The binder covers a mostly helical surface of histidine-containing phosphotransfer protein 4-like from Diospyros lotus. Leucine, isoleucine, valine and phenylalanine side chains form a hydrophobic patch there, with acidic residues along one edge and a helix bearing histidine, lysines, glycine and serines along another.

The target sequence, which may be one domain of the protein, is: MDRRQLVSMRQSLFDEGFLGEKFDELRELQDDDFVEEIVTVFFAESAQSIQKIEKECVEITPIDFSKLNTYLHKIKGSCSSIGAKKVLNECLQFRVYCNAGYEEGCKIALQHLKKELSTLKEQLDAYFQHEFPQVRTQVEYWAADGLEY

The starting design, a 77-residue minibinder, is: MTREEKMDQILDYLERWFEEIKERDDIEDKIYMLQFLIAILQVVEMRGEMTEEQYERLMEVLEEAEELLEELLEEAN

Predicted structure:
Amino acid sequence: MDRRQLVSMRQSLFDEGFLGEKFDELRELQDDDFVEEIVTVFFAESAQSIQKIEKECVEITPIDFSKLNTYLHKIKGSCSSIGAKKVLNECLQFRVYCNAGYEEGCKIALQHLKKELSTLKEQLDAYFQHEFPQVRTQVEYWAADGLEY
Amino acid sequence: MTREEKMDQILDYLERWFEEIKERDDIEDKIYMLQFLIAILQVVEMRGEMTEEQYERLMEVLEEAEELLEELLEEAN
């Protein structure tokens, strides 16, 4: 991918609202390896939180909304740190349903959150022009943190 | 840019990130942003290739972040 394509992809990510000012501040370091490492940690930790959220929303009855808020706040914190605006907005909406104790809303919001995370991951994978240490390695990293579903 | 100069810029960024977290109003925001920052600090430590002074800067931020996190978790209870 040439330099014009990379700049165009970055601009598209901002124009579509996937990434905000905090990500641009990170990019100003001009250390792509460091930026990619931060993004890798972001997705690894988000996957752990999603597994716990999914367990609460799908497998456990009744839903423990306090635990759900905790897991959502963790994703919100990392989103704020890297400027993941669309994912952050989904977290905020999900927390509205969670605070209201609205089970059906939480289940719908979970699907929206998963979709936005997956979309962001696809976009950032393409942006870096590197294979993350293989897609399978990324999955193994997330699983190796001791997550049992 | 030299490897040492790149690490100085990374450390400047991480120190500023910690300061920005401390300025937030919401205790839960602080807690979870600190947890993410600590994970990043540990990744940087694992990269290695630092001068003694750079390692001391990194460890000071890490220790201060961990101390603040512990304090905030006690307050949240």

Nothing here was measured in a laboratory: the structures are computed, and each effect is judged from a prediction of the interface.

The binder's first helix lays I10, Y13 and W17 against target F34, L26/L29 and S81, respectively. Its second helix sets F36 among target I38, V41, F42, S78, S81 and I82, with Y32 near one end and R47 near the other. Every mutation is in the binder, and each mutant is built from and compared with the working design, the best so far.

Under R24K/E28Y, the predicted affinity moves upward. Binder R24, in a loop, sat near the like charge of target K76, whereas lysine makes no lasting contact. On the second helix, Y28 gives up the glutamate's hydrogen bond to target H73 but still rests against it. Less repulsion or a favorable aromatic contact could explain the gain. Both mutations enter the working design.

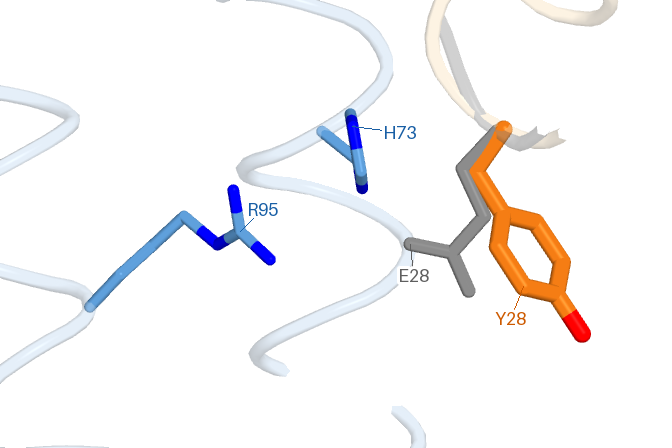
E28Y is shown with target H73 and R95, with the old side chain in gray, the new one in orange and target residues in blue. Only one of the repeated predictions is pictured each time, with dashes for its possible hydrogen bonds; the description keeps to bonds found in a majority of the models.

For the L14H/Y32Q mutant, the modelled interface binds far worse. H14, on the first helix, reaches target F34 more fully than leucine did, and Q32 keeps the tyrosine's contacts with target H73 and K74. Binder D29 loses its hydrogen bond to H73 and binder I40 leaves F34, although new salt bridges form elsewhere. A polar histidine may suit the hydrophobic patch poorly, but the contacts hardly explain so large a drop.

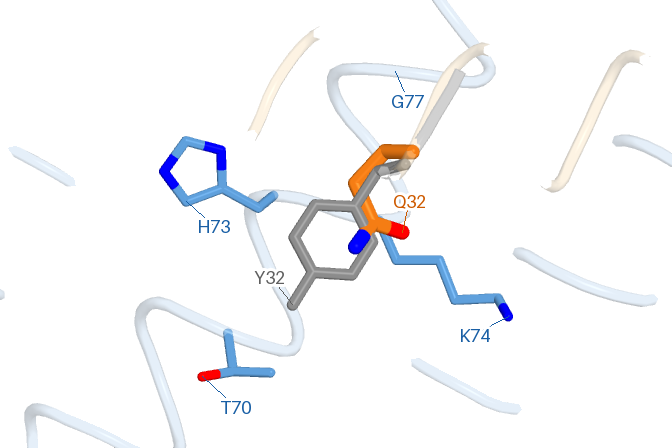
Y32Q is shown with target T70, H73, K74 and G77.

With D29S/Y32H, the binder is expected to bind much less tightly. Binder D29 made a salt bridge with target K76 and a hydrogen bond to H73, and serine only grazes them. H32 retains the tyrosine's neighbors. The lost charge pair is a plausible cause, though the histidine may contribute.

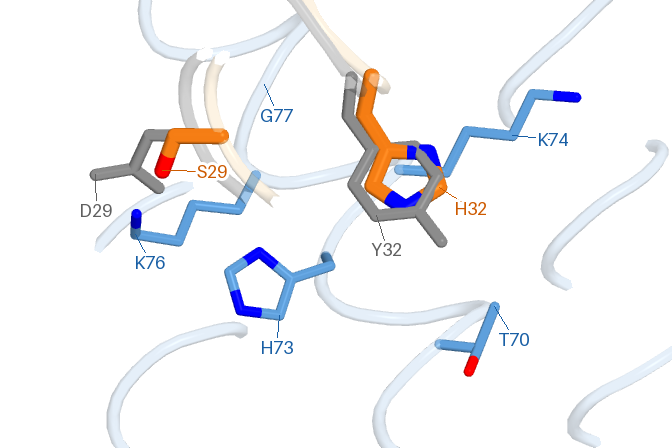
Y32H and D29S are shown with target H73, K74, K76 and G77.

Q35F/R47E likely makes the binder looser than the working design. On the second helix, Q35 brushed target K74, and phenylalanine finds no stable partner. E47 turns a salt bridge with target E37 into a meeting of negative charges, which probably suits this acidic edge badly.

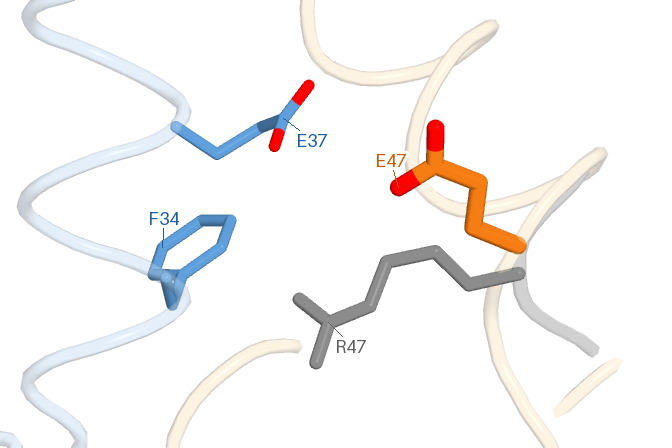
R47E is shown with target F34 and E37.

Predicted affinity following Q9F/Y13T decreases. F9 adds contact with target E28 and L29, but threonine is too short to replace the Y13 ring across target E25, L26 and L29. Binder W17 also leaves target S81. The contacts gained along the first helix apparently do not make up for these losses.

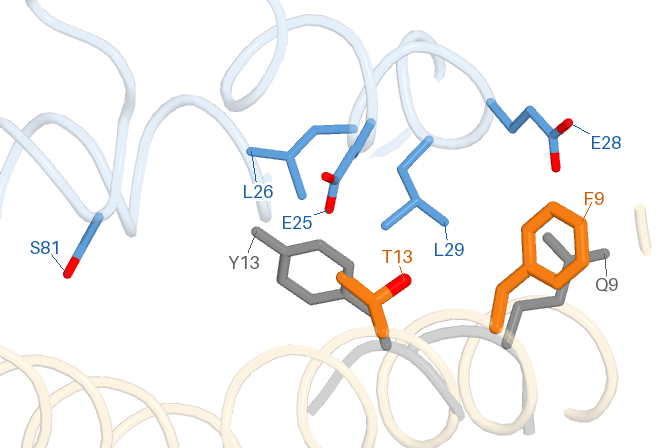
Y13T and Q9F are shown with target E25, L26, E28, L29 and S81.

Under W17Q/Y32G, the computed affinity rises. Q17 trades the tryptophan's contact with target S81 for a hydrogen bond to K22. Glycine leaves position 32 only skimming target H73, K74, G77 and S78, while binder M33 gains target S80 and binder Q35 settles against K74. Removing bulk may let the helices sit closer, though neither mutation can be credited alone. Binder D29 loses its hydrogen bond to H73, so that bond appears dispensable. Both mutations are carried forward.

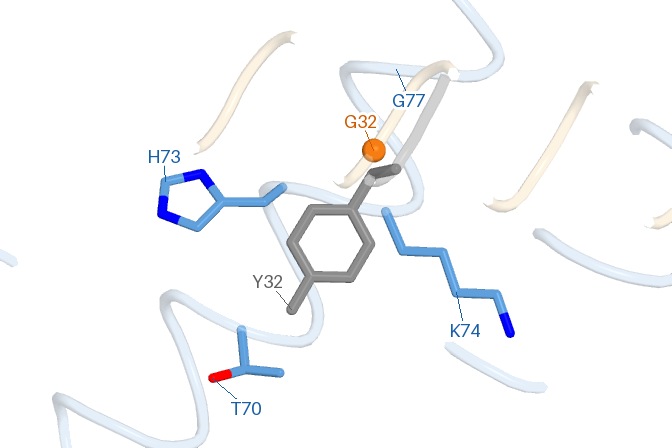
Y32G is shown with target T70, H73, K74 and G77.

The Y13R/F36L mutant is predicted to bind far worse. The computation no longer places the binder reliably, so new contacts cannot be read. Binder Y13 covered target L26, L29 and F34, and F36 filled the hollow around target I38, F42 and I82. Putting a charge on the first patch and a smaller side chain in the second plausibly undermines both anchors.

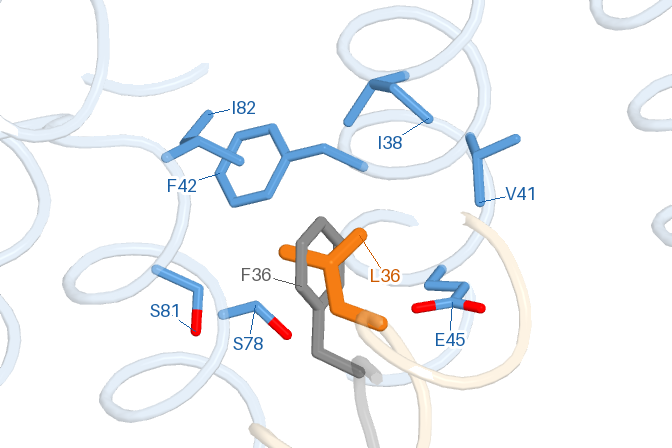
F36L is shown with target I38, V41, F42, S78, S81 and I82.

With A39S/V44A, the binder is expected to bind more tightly. On the second helix, A39 lay loosely near target V41 and E45, and the serine hydroxyl now hydrogen-bonds to E45. A44 keeps the valine's contact with target F34 using less bulk. Binder M1 and K6 also reach the target loop at Q30, although Y13 leaves F34. The new bond, a closer fit or both may be responsible, and the pair joins the working design.

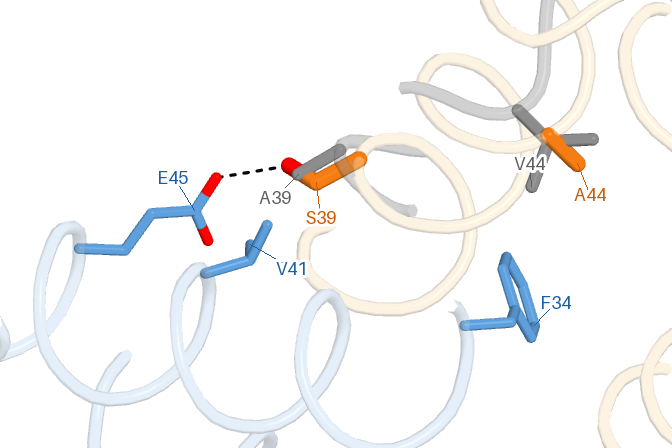
A39S and V44A are shown with target F34, V41 and E45.

G32Q/V43Y likely gives a looser binder. Q32 restores a side chain against target H73 and K74, and Y43 meets the same target residues as valine, F34 and E37. Meanwhile binder I10, R16 and Q35 lose packing contacts, suggesting that added bulk at either site shifts the binder out of its fit.

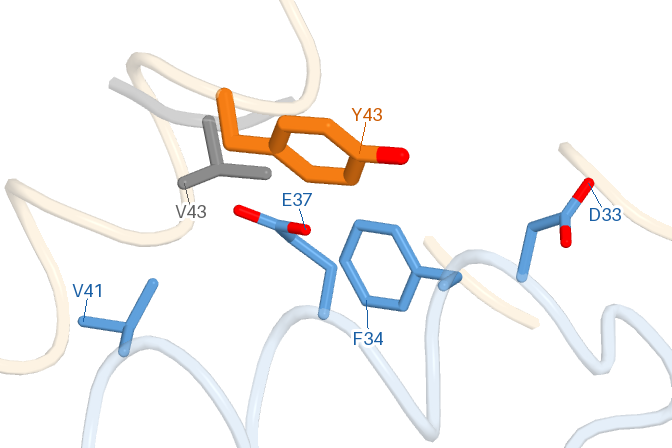
V43Y is shown with target D33, F34, E37 and V41.

Predicted affinity following Y28Q/I40K is about the same. Q28 still rests on target H73, so a ring does not seem essential there. K40 touches target I38 as isoleucine did, perhaps through the hydrocarbon part of its side chain. The working design keeps Y28 and I40.

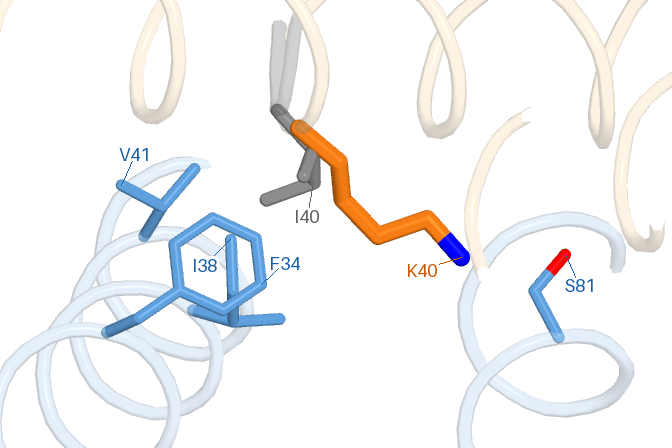
I40K is shown with target F34, I38, V41 and S81.

Under Q17K/I40F, the modelled affinity moves downward. Binder Q17 hydrogen-bonded to both target K22 and E25, whereas lysine pairs with E25 but brings a like charge close to K22. F40 still meets target I38, yet binder F36 loses its own contact with that residue. Repulsion and crowding are both possible causes.

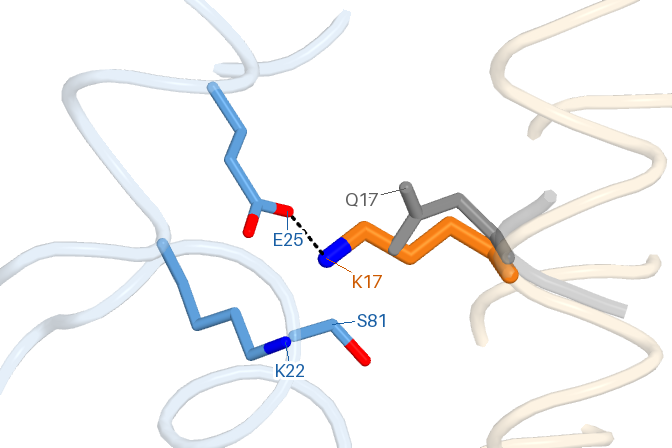
Q17K is shown with target K22, E25 and S81.

For the I10A/R16K mutant, the interface is predicted to bind much as before. A10 keeps target F34 but no longer reaches L29 or D31, and K16 preserves the arginine's salt bridge with target E25. Binder L14 now meets F34 and binder D29 pairs with target R95, which may offset the losses. Neither mutation is kept.

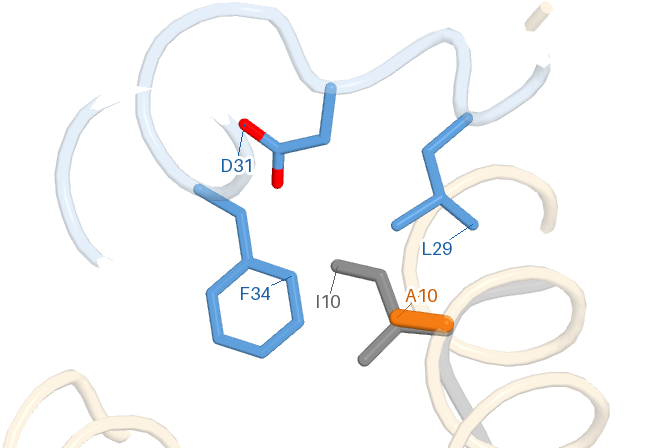
I10A is shown with target L29, D31 and F34.

With Q17R/I40Y, the binder is expected to bind less tightly. R17 pairs with target E25 and hydrogen-bonds to the backbone of S81, but sits near the positive K22. Y40 spreads over target F34, E37 and I38 and hydrogen-bonds to E37, while binder M1 and K6 leave the target loop. A positive residue at 17 and a ring at 40 again come together, so their effects cannot be separated.

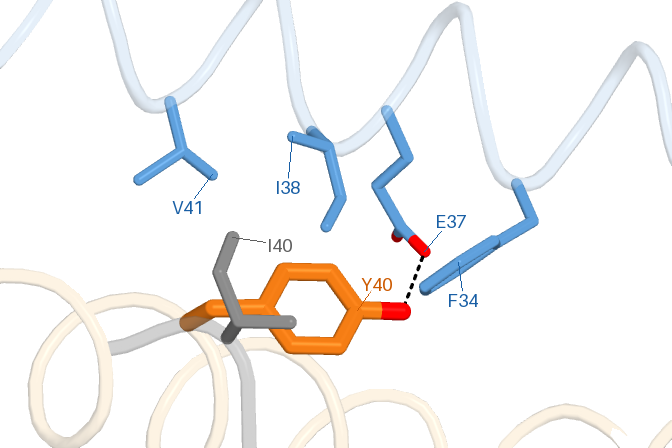
I40Y is shown with target F34, E37, I38 and V41.

Y13F/G32D likely loosens binding. F13 covers target E25, L26 and L29 just as tyrosine did. D32 touches and hydrogen-bonds to target H73, but binder R16 loses its salt bridge with E25. The aspartate may disturb the close approach that glycine allows.

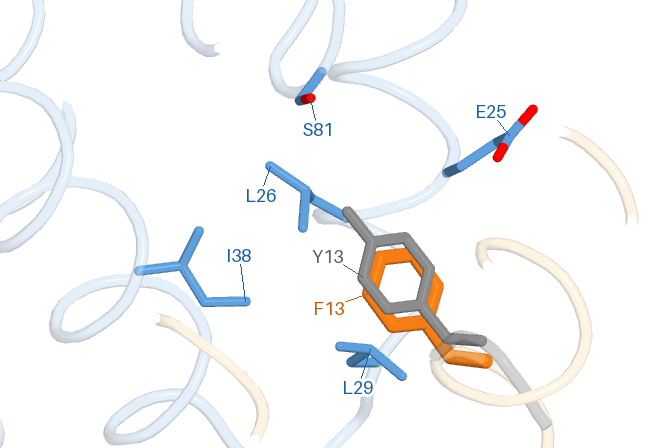
Y13F is shown with target E25, L26, L29, I38 and S81.

Computed affinity following Y13F/I40V is roughly maintained. F13 stays on target L26 and L29, and V40 touches both F34 and I38. The salt bridge from binder R16 disappears here too, without evident cost. The hydroxyl at 13 thus seems optional, which points toward G32D as the liability in the previous mutant. The working design is unchanged.

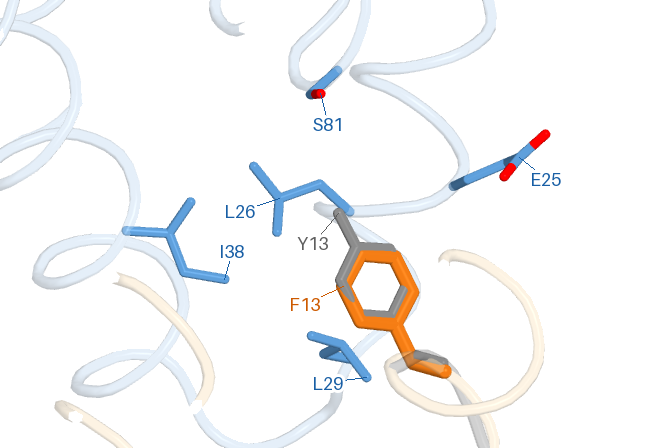
Y13F is shown with target E25, L26, L29, I38 and S81.

Under I10V/Q17N, the predicted affinity hardly moves. V10 keeps only target F34, and the shorter N17 still hydrogen-bonds to target K22 while losing E25. A smaller hydrophobic residue and a shorter neutral amide seem adequate, but the pair is not adopted.

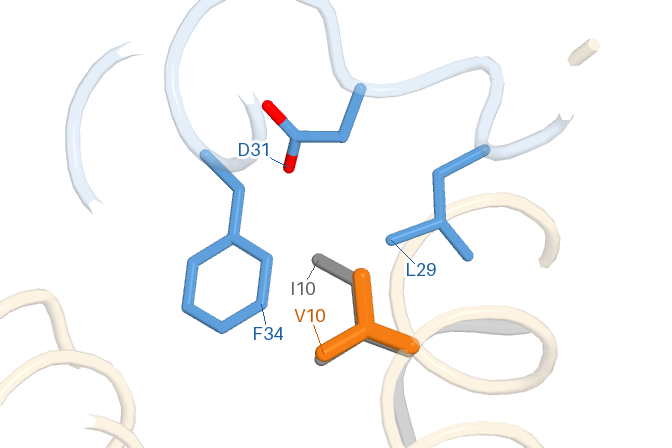
I10V is shown with target L29, D31 and F34.

The best design overall carries W17Q/R24K/E28Y/Y32G/A39S/V44A. It is predicted to bind far better than the starting design, and its interface is modelled with confidence.

Its sequence is: MTREEKMDQILDYLERQFEEIKEKDDIYDKIGMLQFLISILQVAEMRGEMTEEQYERLMEVLEEAEELLEELLEEAN

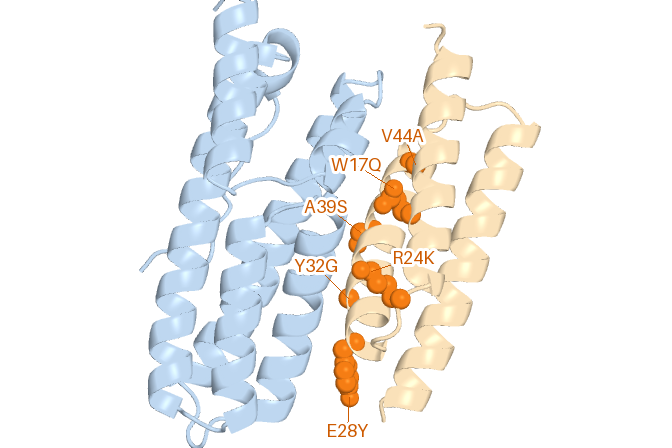
The final complex is shown with the target in pale blue, the binder in pale orange and the side chains that differ from the start as orange spheres.

Because the mutations come in pairs, what this target wants from a binder remains an inference. The predictions favor two aromatic anchors: phenylalanine at binder position 36, in the hollow lined by target I38, V41, F42 and I82, and tyrosine or phenylalanine at 13, over target L26 and L29. Around these they favor modest bulk, with glycine at 32 against the helix carrying target H73 and G77, and valine at 43 and alanine at 44 beside target F34. Binder positions 10, 28 and 40 tolerate some variety.

At the rim, the predictions favor matched polar partners: binder D29 for target K76, binder R47 for target E37, binder S39 for target E45, and a neutral amide at binder position 17 for target K22. They disfavor designs that give up the anchoring rings, remove or reverse the charges at 29 and 47, restore a side chain at 32, enlarge 43, or combine a positive charge at 17 with a ring at 40.